Nanobody variants against ureidoglycolate lyase

The target is ureidoglycolate lyase from Hyphomicrobiales: MSEITVSKLTRQAFADFGDVIETDGAENFEINNGSTVRYHDLAKVETLGENASTLINIFRGDQKVFPLEIDMMERHPFGSQAFIPLQGRPFLVVVSKDVDGVPGKPQAFLAAGNQGVNYSANTWHHPLLALEPDSDFVVVDRGGDGDNLEEYFFDKAFIIKSSFVNE

The starting nanobody, numbered sequentially along its chain, is: QLQLVETGGGLVKPGGSLRLSCVVSGFTVYFSAMAWVRQAPGKELEWVSDIFPFFEEIYYADSVKGRFTISTDNAKNTLYLQMSSLKPEDTAVYYCARINFLLPGSFDYWGQGTQVTVSS

Folding the sequences together gives this model.
């Protein structure tokens, strides 16, 4: 079972997969006569296909247990999907590049609690991986016609280990 | 509700030792970059040490290296600073804080601080 190492989430490292939603390094300017700073253009929402609309949802994730097996990836051909943490809690982000229609070896990132992600449309990613109980996220994604979920199950799972001893 | 609470400060003679504790609720220390920062009377904030337990990263300011040890008890969600060979120049309010990725030395959550006084 191949081990995946976890890296810190950065815009540069995530560039092939989508956007990192954070204020650091973002274009910003004052609006409302100086009472507000706008951190501009953090993510591009994609909403594609027939009868499509952008939805705003709340996902509540259960805590995942280490060692964590990564046995599948999914993608959404017709829309981007943003995850914005509501509670300042870190979470795991697992993505892979497309290799002839299937996901390659996953890459893993630890997102700080002040970072969200937006997966570009049709980007291989693992479903939400929360690290604390009842972790809440604003999720911006697509509703509409068409088959917007593609899953791939690896022949052999990958593993993410932690030295943290859970009680 | 995010909360960081420092304890363990006090009055100590030069050469003495103290251990500071920071109990954290609302987020997990193991998955966070955490720091101790101090402010001496009339001085600016000074970074002391930081730790990122998940990545096994620990760093110290030159002024405390070899005398101070940062650690965590991840099961208790608690950050520690063990201070030894204390000097009068270590007199300060000590804060624990969570490091923000936005800027080096930037912190997004702070404790209330605990006073350390090193005096004869």
């Amino acid at each position: 079972m191949s081990e995946i190492t976890v890296s810190k989430l950065t815009r540069q490292a995530f560039a092939d997969f989508g956007d990192v939603i954070e204020t650091d390094g973002a274009e910003n300017f004052e609006i409302n006569n100086g009472s507000t700073v706008r951190y501009h253009d953090l993510a591009k929402v994609e909403t594609l296909g027939e009868n499509a609309s952008t939805l705003i949802n709340i996902f509540r994730g259960d805590q995942k247990v280490f060692p964590l097996e990564i046995d599948m990836m999914e993608r959404h051909p017709f829309g981007s999907q943003a995850f914005i943490p509501l509670q300042g809690r870190p979470f795991l982000v697992v993505v892979s590049k497309d290799v002839d229609g299937v996901p390659g070896k996953p890459q893993a990132f630890l997102a700080a609690g002040n970072q969200g992600v937006n997966y570009s449309a049709n980007t291989w990613h693992h479903p939400l991986l929360a690290l604390e109980p009842d972790s809440d996220f604003v999720v911006v994604d697509r509703g509409g016609d068409g088959d917007n979920l593609e899953e791939y199950f690896f022949d052999k799972a990958f593993i993410i280990k932690s030295s943290f001893v859970n009680e | 509700q995010l909360q960081l609470v420092e304890t363990g400060g006090g009055l100590v003679k030069p050469g003495g030792s103290l251990r500071l504790s920071c109990v954290v609720s609302g987020f997990t220390v193991y998955f966070s970059a955490m720091a101790w920062v101090r402010q001496a009377p009339g001085k600016e904030l000074e970074w002391v040490s930081d730790i990122f337990p998940f990545f096994e990263e620990i760093y110290y300011a030159d002024s405390v290296k070899g005398r101070f040890t940062i650690s965590t008890d991840n099961a208790k969600n608690t950050l520690y600073l063990q201070m030894s060979s204390l000097k009068p120049e270590d007199t300060a309010v000590y804060y624990c804080a969570r490091i923000n990725f936005l800027l080096p030395g930037s912190f997004d959550y702070w404790g209330q601080g605990t006073q350390v006084t090193v005096s004869s």

All structures and binding outcomes here are computed rather than measured.

Assuming the L102Y variant were built, would it beat its parent, the starting design, at binding the target? Probably not; it is predicted to fall short. In the parent, L102 in CDR3 rests against the target's T23. With the larger, more polar tyrosine, the nanobody cannot be placed reliably on the target, so no particular contact explains the loss. The parent stays as it is.

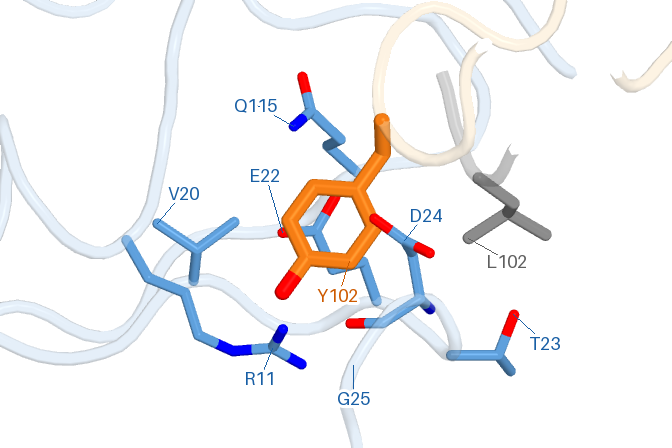
L102Y is overlaid on the parent's pose near target E22, T23 and D24, with the old side chain gray, the new one orange and target residues blue. Each close-up shows one of several predicted models, with close polar atoms joined by dashes; the description keeps to bonds found in a majority of the models.

Does T28I raise, lower or preserve binding to the target? It raises predicted binding by a wide margin. T28 in CDR1 hydrogen-bonds to the target's E132 through both backbone and side chain, whereas I28 lies against the target's F66. Covering that aromatic ring with a hydrophobic side chain appears to be worth more than the hydrogen bonds, even though the binder's F55 also loses touch with target L110. This variant becomes the parent.

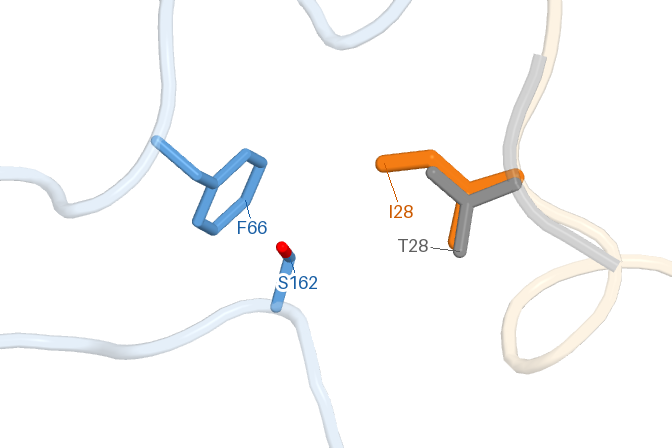
T28I is shown near target F66 and S162, with the old binder overlaid on the new pose.

What is the binding verdict on I28T with F54D? Unfavorable: predicted binding is far weaker. The parent's I28 covers target F66, and its F54 in CDR2 lies across target V6, S7, K8 and L110. The variant has no dependable pose. A charged aspartate plausibly suits that largely nonpolar patch poorly, but undoing T28I could account for the drop by itself. Neither mutation is kept.

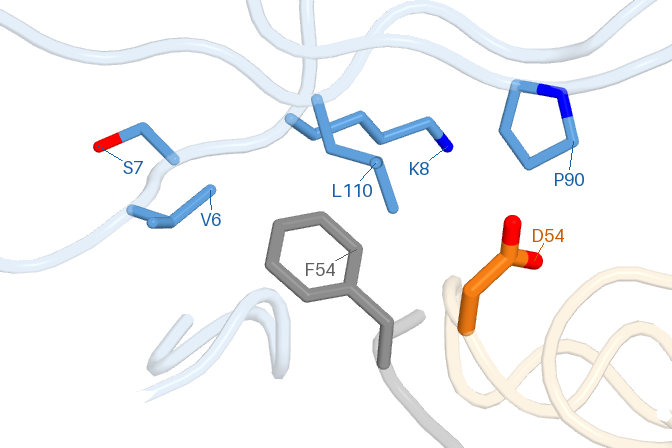
F54D is shown with target V6, S7, K8, P90 and L110.

Is binding preserved in the variant carrying F31I and F55Y? It is predicted to be preserved and improved. In CDR1, F31 touches target F66, L110 and L131, while the smaller I31 keeps L110 and meets P90 and F164 instead. In CDR2, Y55 leans on target K8 just as F55 does. The contacts suggest a better hydrophobic fit at position 31, though the two effects cannot be separated. Both mutations pass into the new parent.

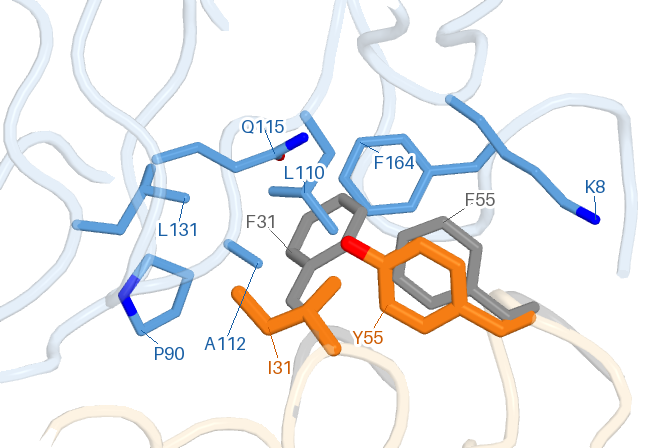
F31I and F55Y are shown with target K8, P90, L110, L131 and F164.

How would you characterise the binding outcome of N100S with L102H? Binding is predicted to be severely impaired. In CDR3, N100 only grazes target G88, and S100 finds no lasting partner. L102, which in this parent nestles against target L86, Q87, G88 and N114, becomes a histidine that merely brushes Q87 and G88. The binder's Y30 and I31 also let go of target E167 and P90, respectively. Losing the leucine's packing is a likely cause, although N100S may contribute. The parent is retained.

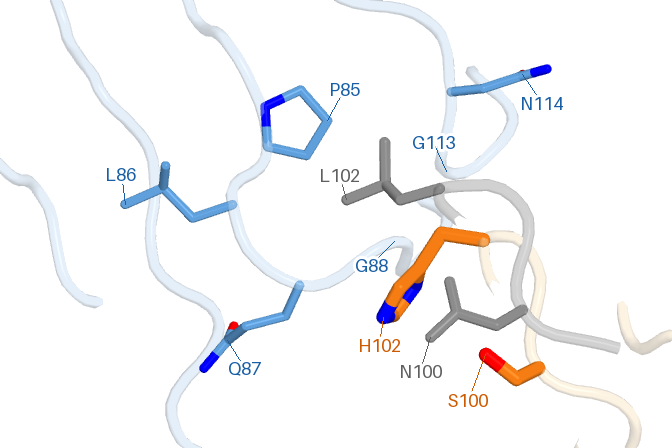
N100S and L102H are shown with target L86, Q87, G88 and N114.

Would you class E56T as affinity-enhancing, affinity-reducing or neutral? It is predicted to be neutral. Neither glutamate nor threonine at this CDR2 position keeps a steady hold on the target, which probably explains why removing the charge matters so little. A new contact between framework residue A75 and target N166 brings no clear advantage, and the parent keeps E56.

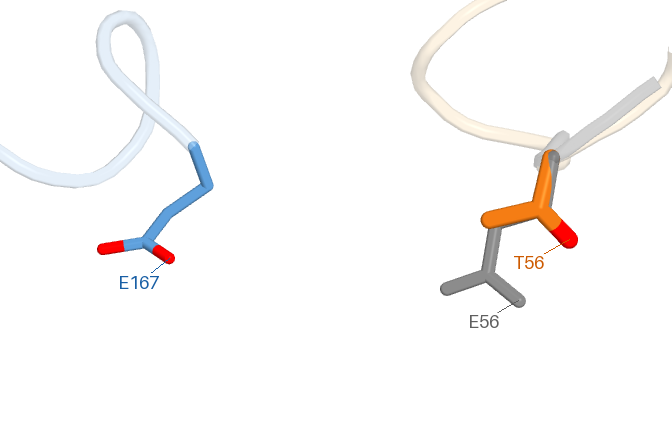
E56T is shown with target E167.

If a variant with Y30F and L102N were built, would it bind better than the parent? Probably not; it is expected to fall far short. Y30 in CDR1 touches target F164 and E167 and hydrogen-bonds to the latter, while F30, lacking the hydroxyl, keeps only F164. N102 hydrogen-bonds to the backbone of target L86 and G88, but of the leucine's broad packing only that against Q87 remains. The new hydrogen bonds apparently fail to repay what the pair gives up, and both mutations are dropped.

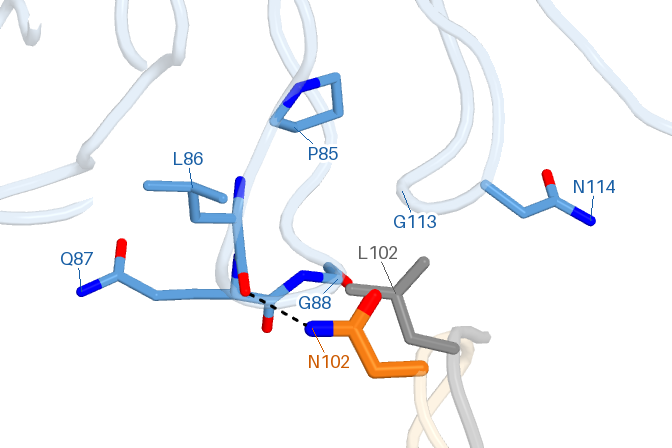
L102N is shown with target L86, Q87, G88 and N114.

Do F27A and R98Y together raise, lower or preserve binding? They lower it sharply in the prediction. R98 in CDR3 forms a salt bridge with target E132 while sitting near the like-charged target R89. Tyrosine removes that repulsion but leaves only a hydrogen bond to E132. In CDR1, position 27 just skims E132 as either phenylalanine or alanine. The lost salt bridge, the lost ring or both may be responsible, and the parent stands.

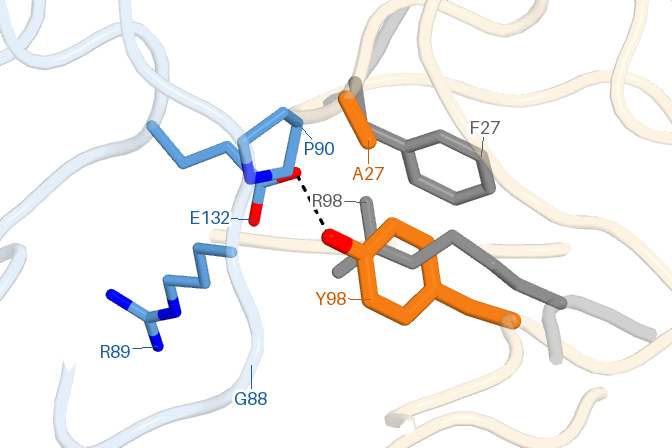
F27A and R98Y are shown with target G88, R89, P90 and E132.

What is the verdict on I31F combined with Y55E? Unfavorable: computed binding is much weaker. The nanobody shifts on the target, and F31 trades target P90 and F164 for F66, L131 and S162 while keeping L110. Y55 rests on target K8, but E55 makes no stable contact, despite a charge that could pair with lysine. Since the earlier parent with F31 trails by less, the glutamate probably adds to the damage. Neither mutation is carried forward.

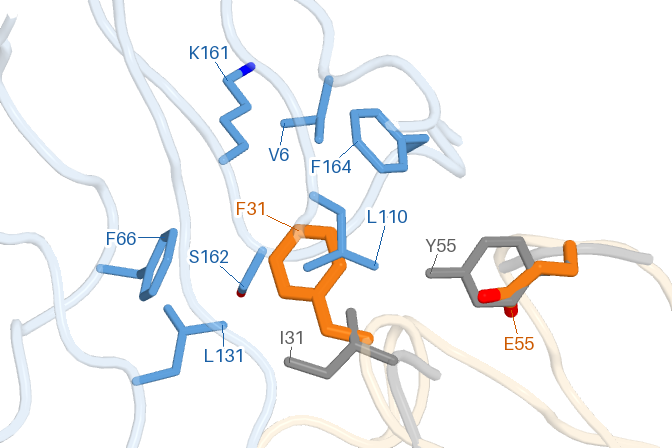
I31F and Y55E are shown with target F66, L110, L131, S162 and F164.

Is binding preserved in the F27H variant? No, it is predicted to be greatly reduced. Both phenylalanine and histidine make only glancing contact with target E132, so the contacts do not explain the result. One possibility is that the hydrophobic ring helps hold CDR1 in shape, positioning its neighbors for the interface. The parent keeps F27.

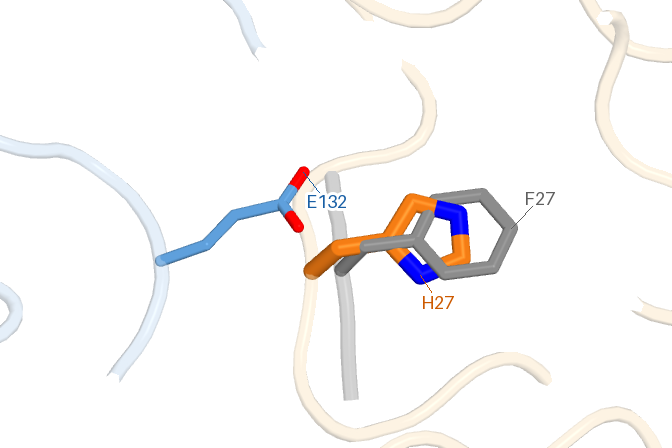
F27H is shown with target E132.

How would you describe the outcome of F54L with Y55N? Modelled binding is badly impaired. In the parent, F54 spreads over target V6, S7, K8, L110 and F164, and Y55 adds to the contact with K8. With both rings replaced, no reliable pose emerges. The smaller side chains may cover this surface too thinly, though this pair alone cannot show which matters more. Both are set aside.

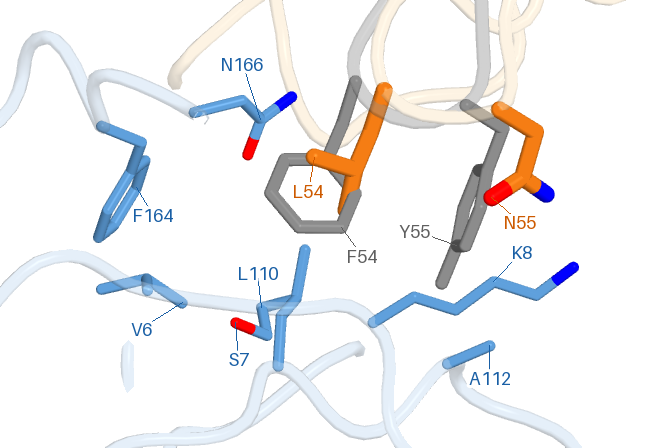
F54L and Y55N are shown with target V6, S7, K8, L110 and F164.

Is F54L on its own affinity-enhancing, affinity-reducing or neutral? It is predicted to be strongly affinity-reducing. The nanobody again has no trustworthy placement, even with Y55 present, so this mutation is enough for a large loss. Leucine is still hydrophobic, which suggests that the patch around target V6, L110 and F164 also needs the reach or flat shape of phenylalanine. F54 stays.

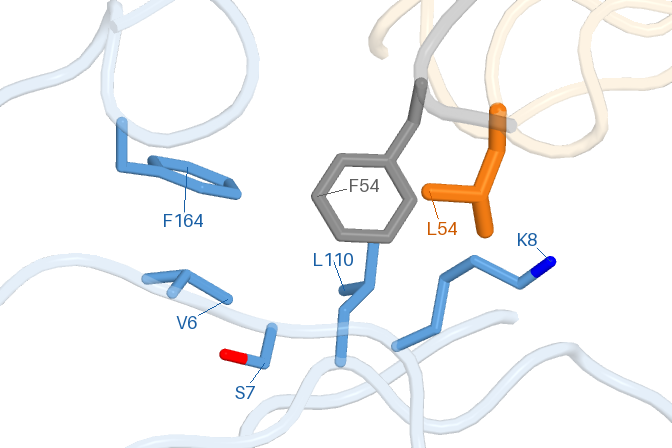
F54L is shown with target V6, S7, K8, L110 and F164.

Assuming the F54Y variant were built, would it outdo the parent? Probably not; its predicted binding is far weaker. Y54 hydrogen-bonds to the backbone of target S7 and K8 and still lies against K8 and L110, but it gives up V6 and F164. The binder's Y30 also loses target F164, and its F101 loses target N114. Accommodating the hydroxyl seems to draw the ring out of its hydrophobic seat and disturb other contacts. The parent is unchanged.

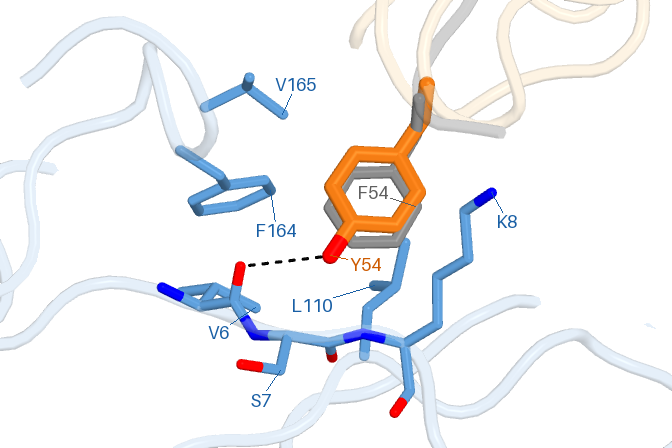
F54Y is shown with target V6, S7, K8, L110 and F164.

Does F27N raise, lower or preserve binding? It lowers predicted binding. A faint contact with target E132 gives way to a faint one with target S162, while the binder's I28 comes off target F66 and its Y30 off target E167. These losses next door fit the idea that F27 supports the shape of CDR1, although they do not prove it. The mutation is not kept.

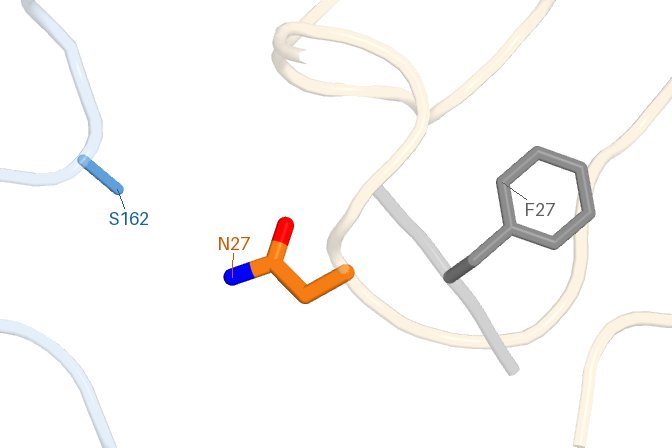
F27N is shown near target S162, with the old binder overlaid on the new pose.

What is the binding verdict on L102H with Y109Q? Unfavorable: binding is expected to be much weaker. The parent's L102 fits against target L86, Q87, G88 and N114, while Y109, also in CDR3, hardly reaches target R89. The variant's pose is too uncertain to read contacts from. Both variants containing H102 fare badly, which casts suspicion on the histidine, but neither tests it alone. The parent carries on.

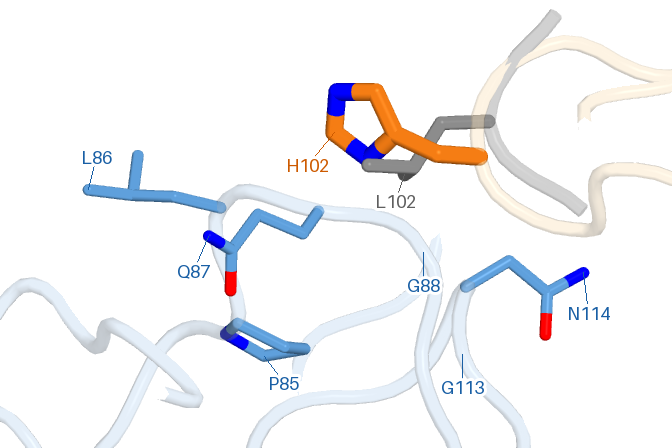
L102H is shown with target L86, Q87, G88 and N114.

Is binding preserved with I28Y and F101M? It is preserved and improved, according to the prediction. Y28 keeps the isoleucine's contact with target F66 and extends to V165. In CDR3, M101 holds target G113 and N114 as F101 does, but exchanges A112 for G88. The longer reach of tyrosine, the flexibility of methionine or both may outweigh the lost contact between the binder's Y30 and target E167. This variant becomes the parent.

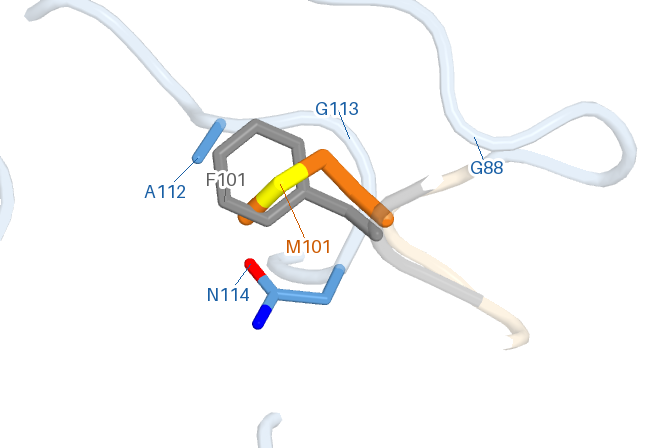
F101M is shown with target G88, A112, G113 and N114.

How would you characterise the outcome of Y55V with L102I? Predicted binding is impaired. Y55 in this parent touches target K8 and A112, while the shorter valine reaches only K8. I102 keeps target L86, Q87 and G88 but loses N114. Each mutation trims the packing, suggesting that length and branching matter as well as hydrophobicity, though either could dominate. Neither is adopted.

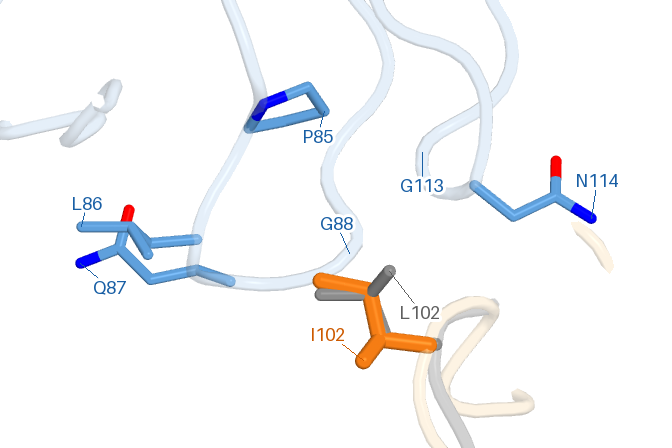
L102I is shown with target L86, Q87, G88 and N114.

Would you class F27H with Y28L as affinity-enhancing, affinity-reducing or neutral? It is computed to be affinity-reducing. F27 now sits against target E132, which H27 only brushes. L28 keeps target F66 but touches S162 in place of V165, and the binder's Y30 loses V165 too. Because F27H alone is harmful in an earlier parent, the drop cannot be pinned on Y28L. The parent remains.

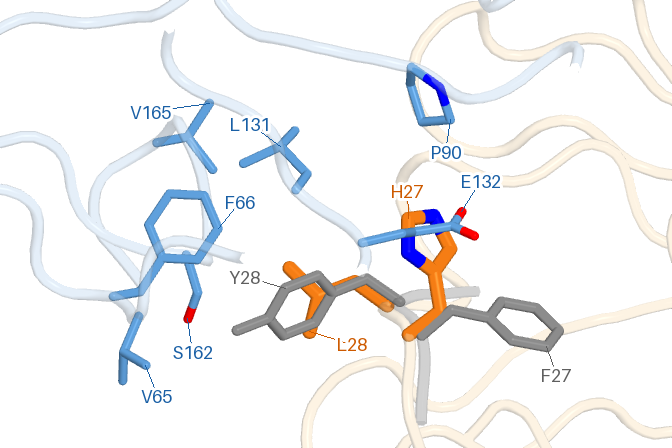
F27H and Y28L are shown with target F66, E132, S162 and V165.

The best design overall carries T28Y, F31I, F55Y and F101M relative to the start, and is predicted to bind far better, with a confidently modelled interface: QLQLVETGGGLVKPGGSLRLSCVVSGFYVYISAMAWVRQAPGKELEWVSDIFPFYEEIYYADSVKGRFTISTDNAKNTLYLQMSSLKPEDTAVYYCARINMLLPGSFDYWGQGTQVTVSS

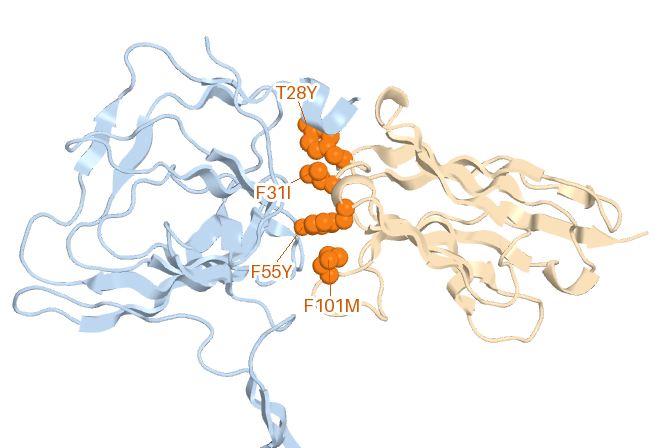
The whole final complex is shown with the target pale blue, the binder pale orange and the side chains that differ from the start as orange spheres.

Against this target, the predictions favor closely fitted hydrophobic and aromatic side chains. In CDR1, they favor isoleucine or tyrosine at position 28 to cover target F66, with tyrosine also reaching V165. Beside it, the best design places Y30 on target F164 and V165, and the compact I31 among target P90, L110 and F164. Phenylalanine is preferred at position 27 despite its modest direct contact.

In CDR2, position 54 calls for phenylalanine across target V6, S7, K8, L110 and F164, with an aromatic neighbor at 55 lying on K8. In CDR3, the favored arrangement has L102 against target L86, Q87, G88 and N114, M101 beside target G113 and N114, and R98 in a salt bridge with target E132, though the evidence for these comes mostly from paired mutations. Binder position 56 tolerates either glutamate or threonine.

The predictions argue against polar replacements at binder positions 27 and 102, smaller side chains at 55, and even conservative changes at 54. Above all, they discourage trading packing for hydrogen bonds: the designs that make that trade with T28, Y54 or N102 all rank well below their more hydrophobic counterparts.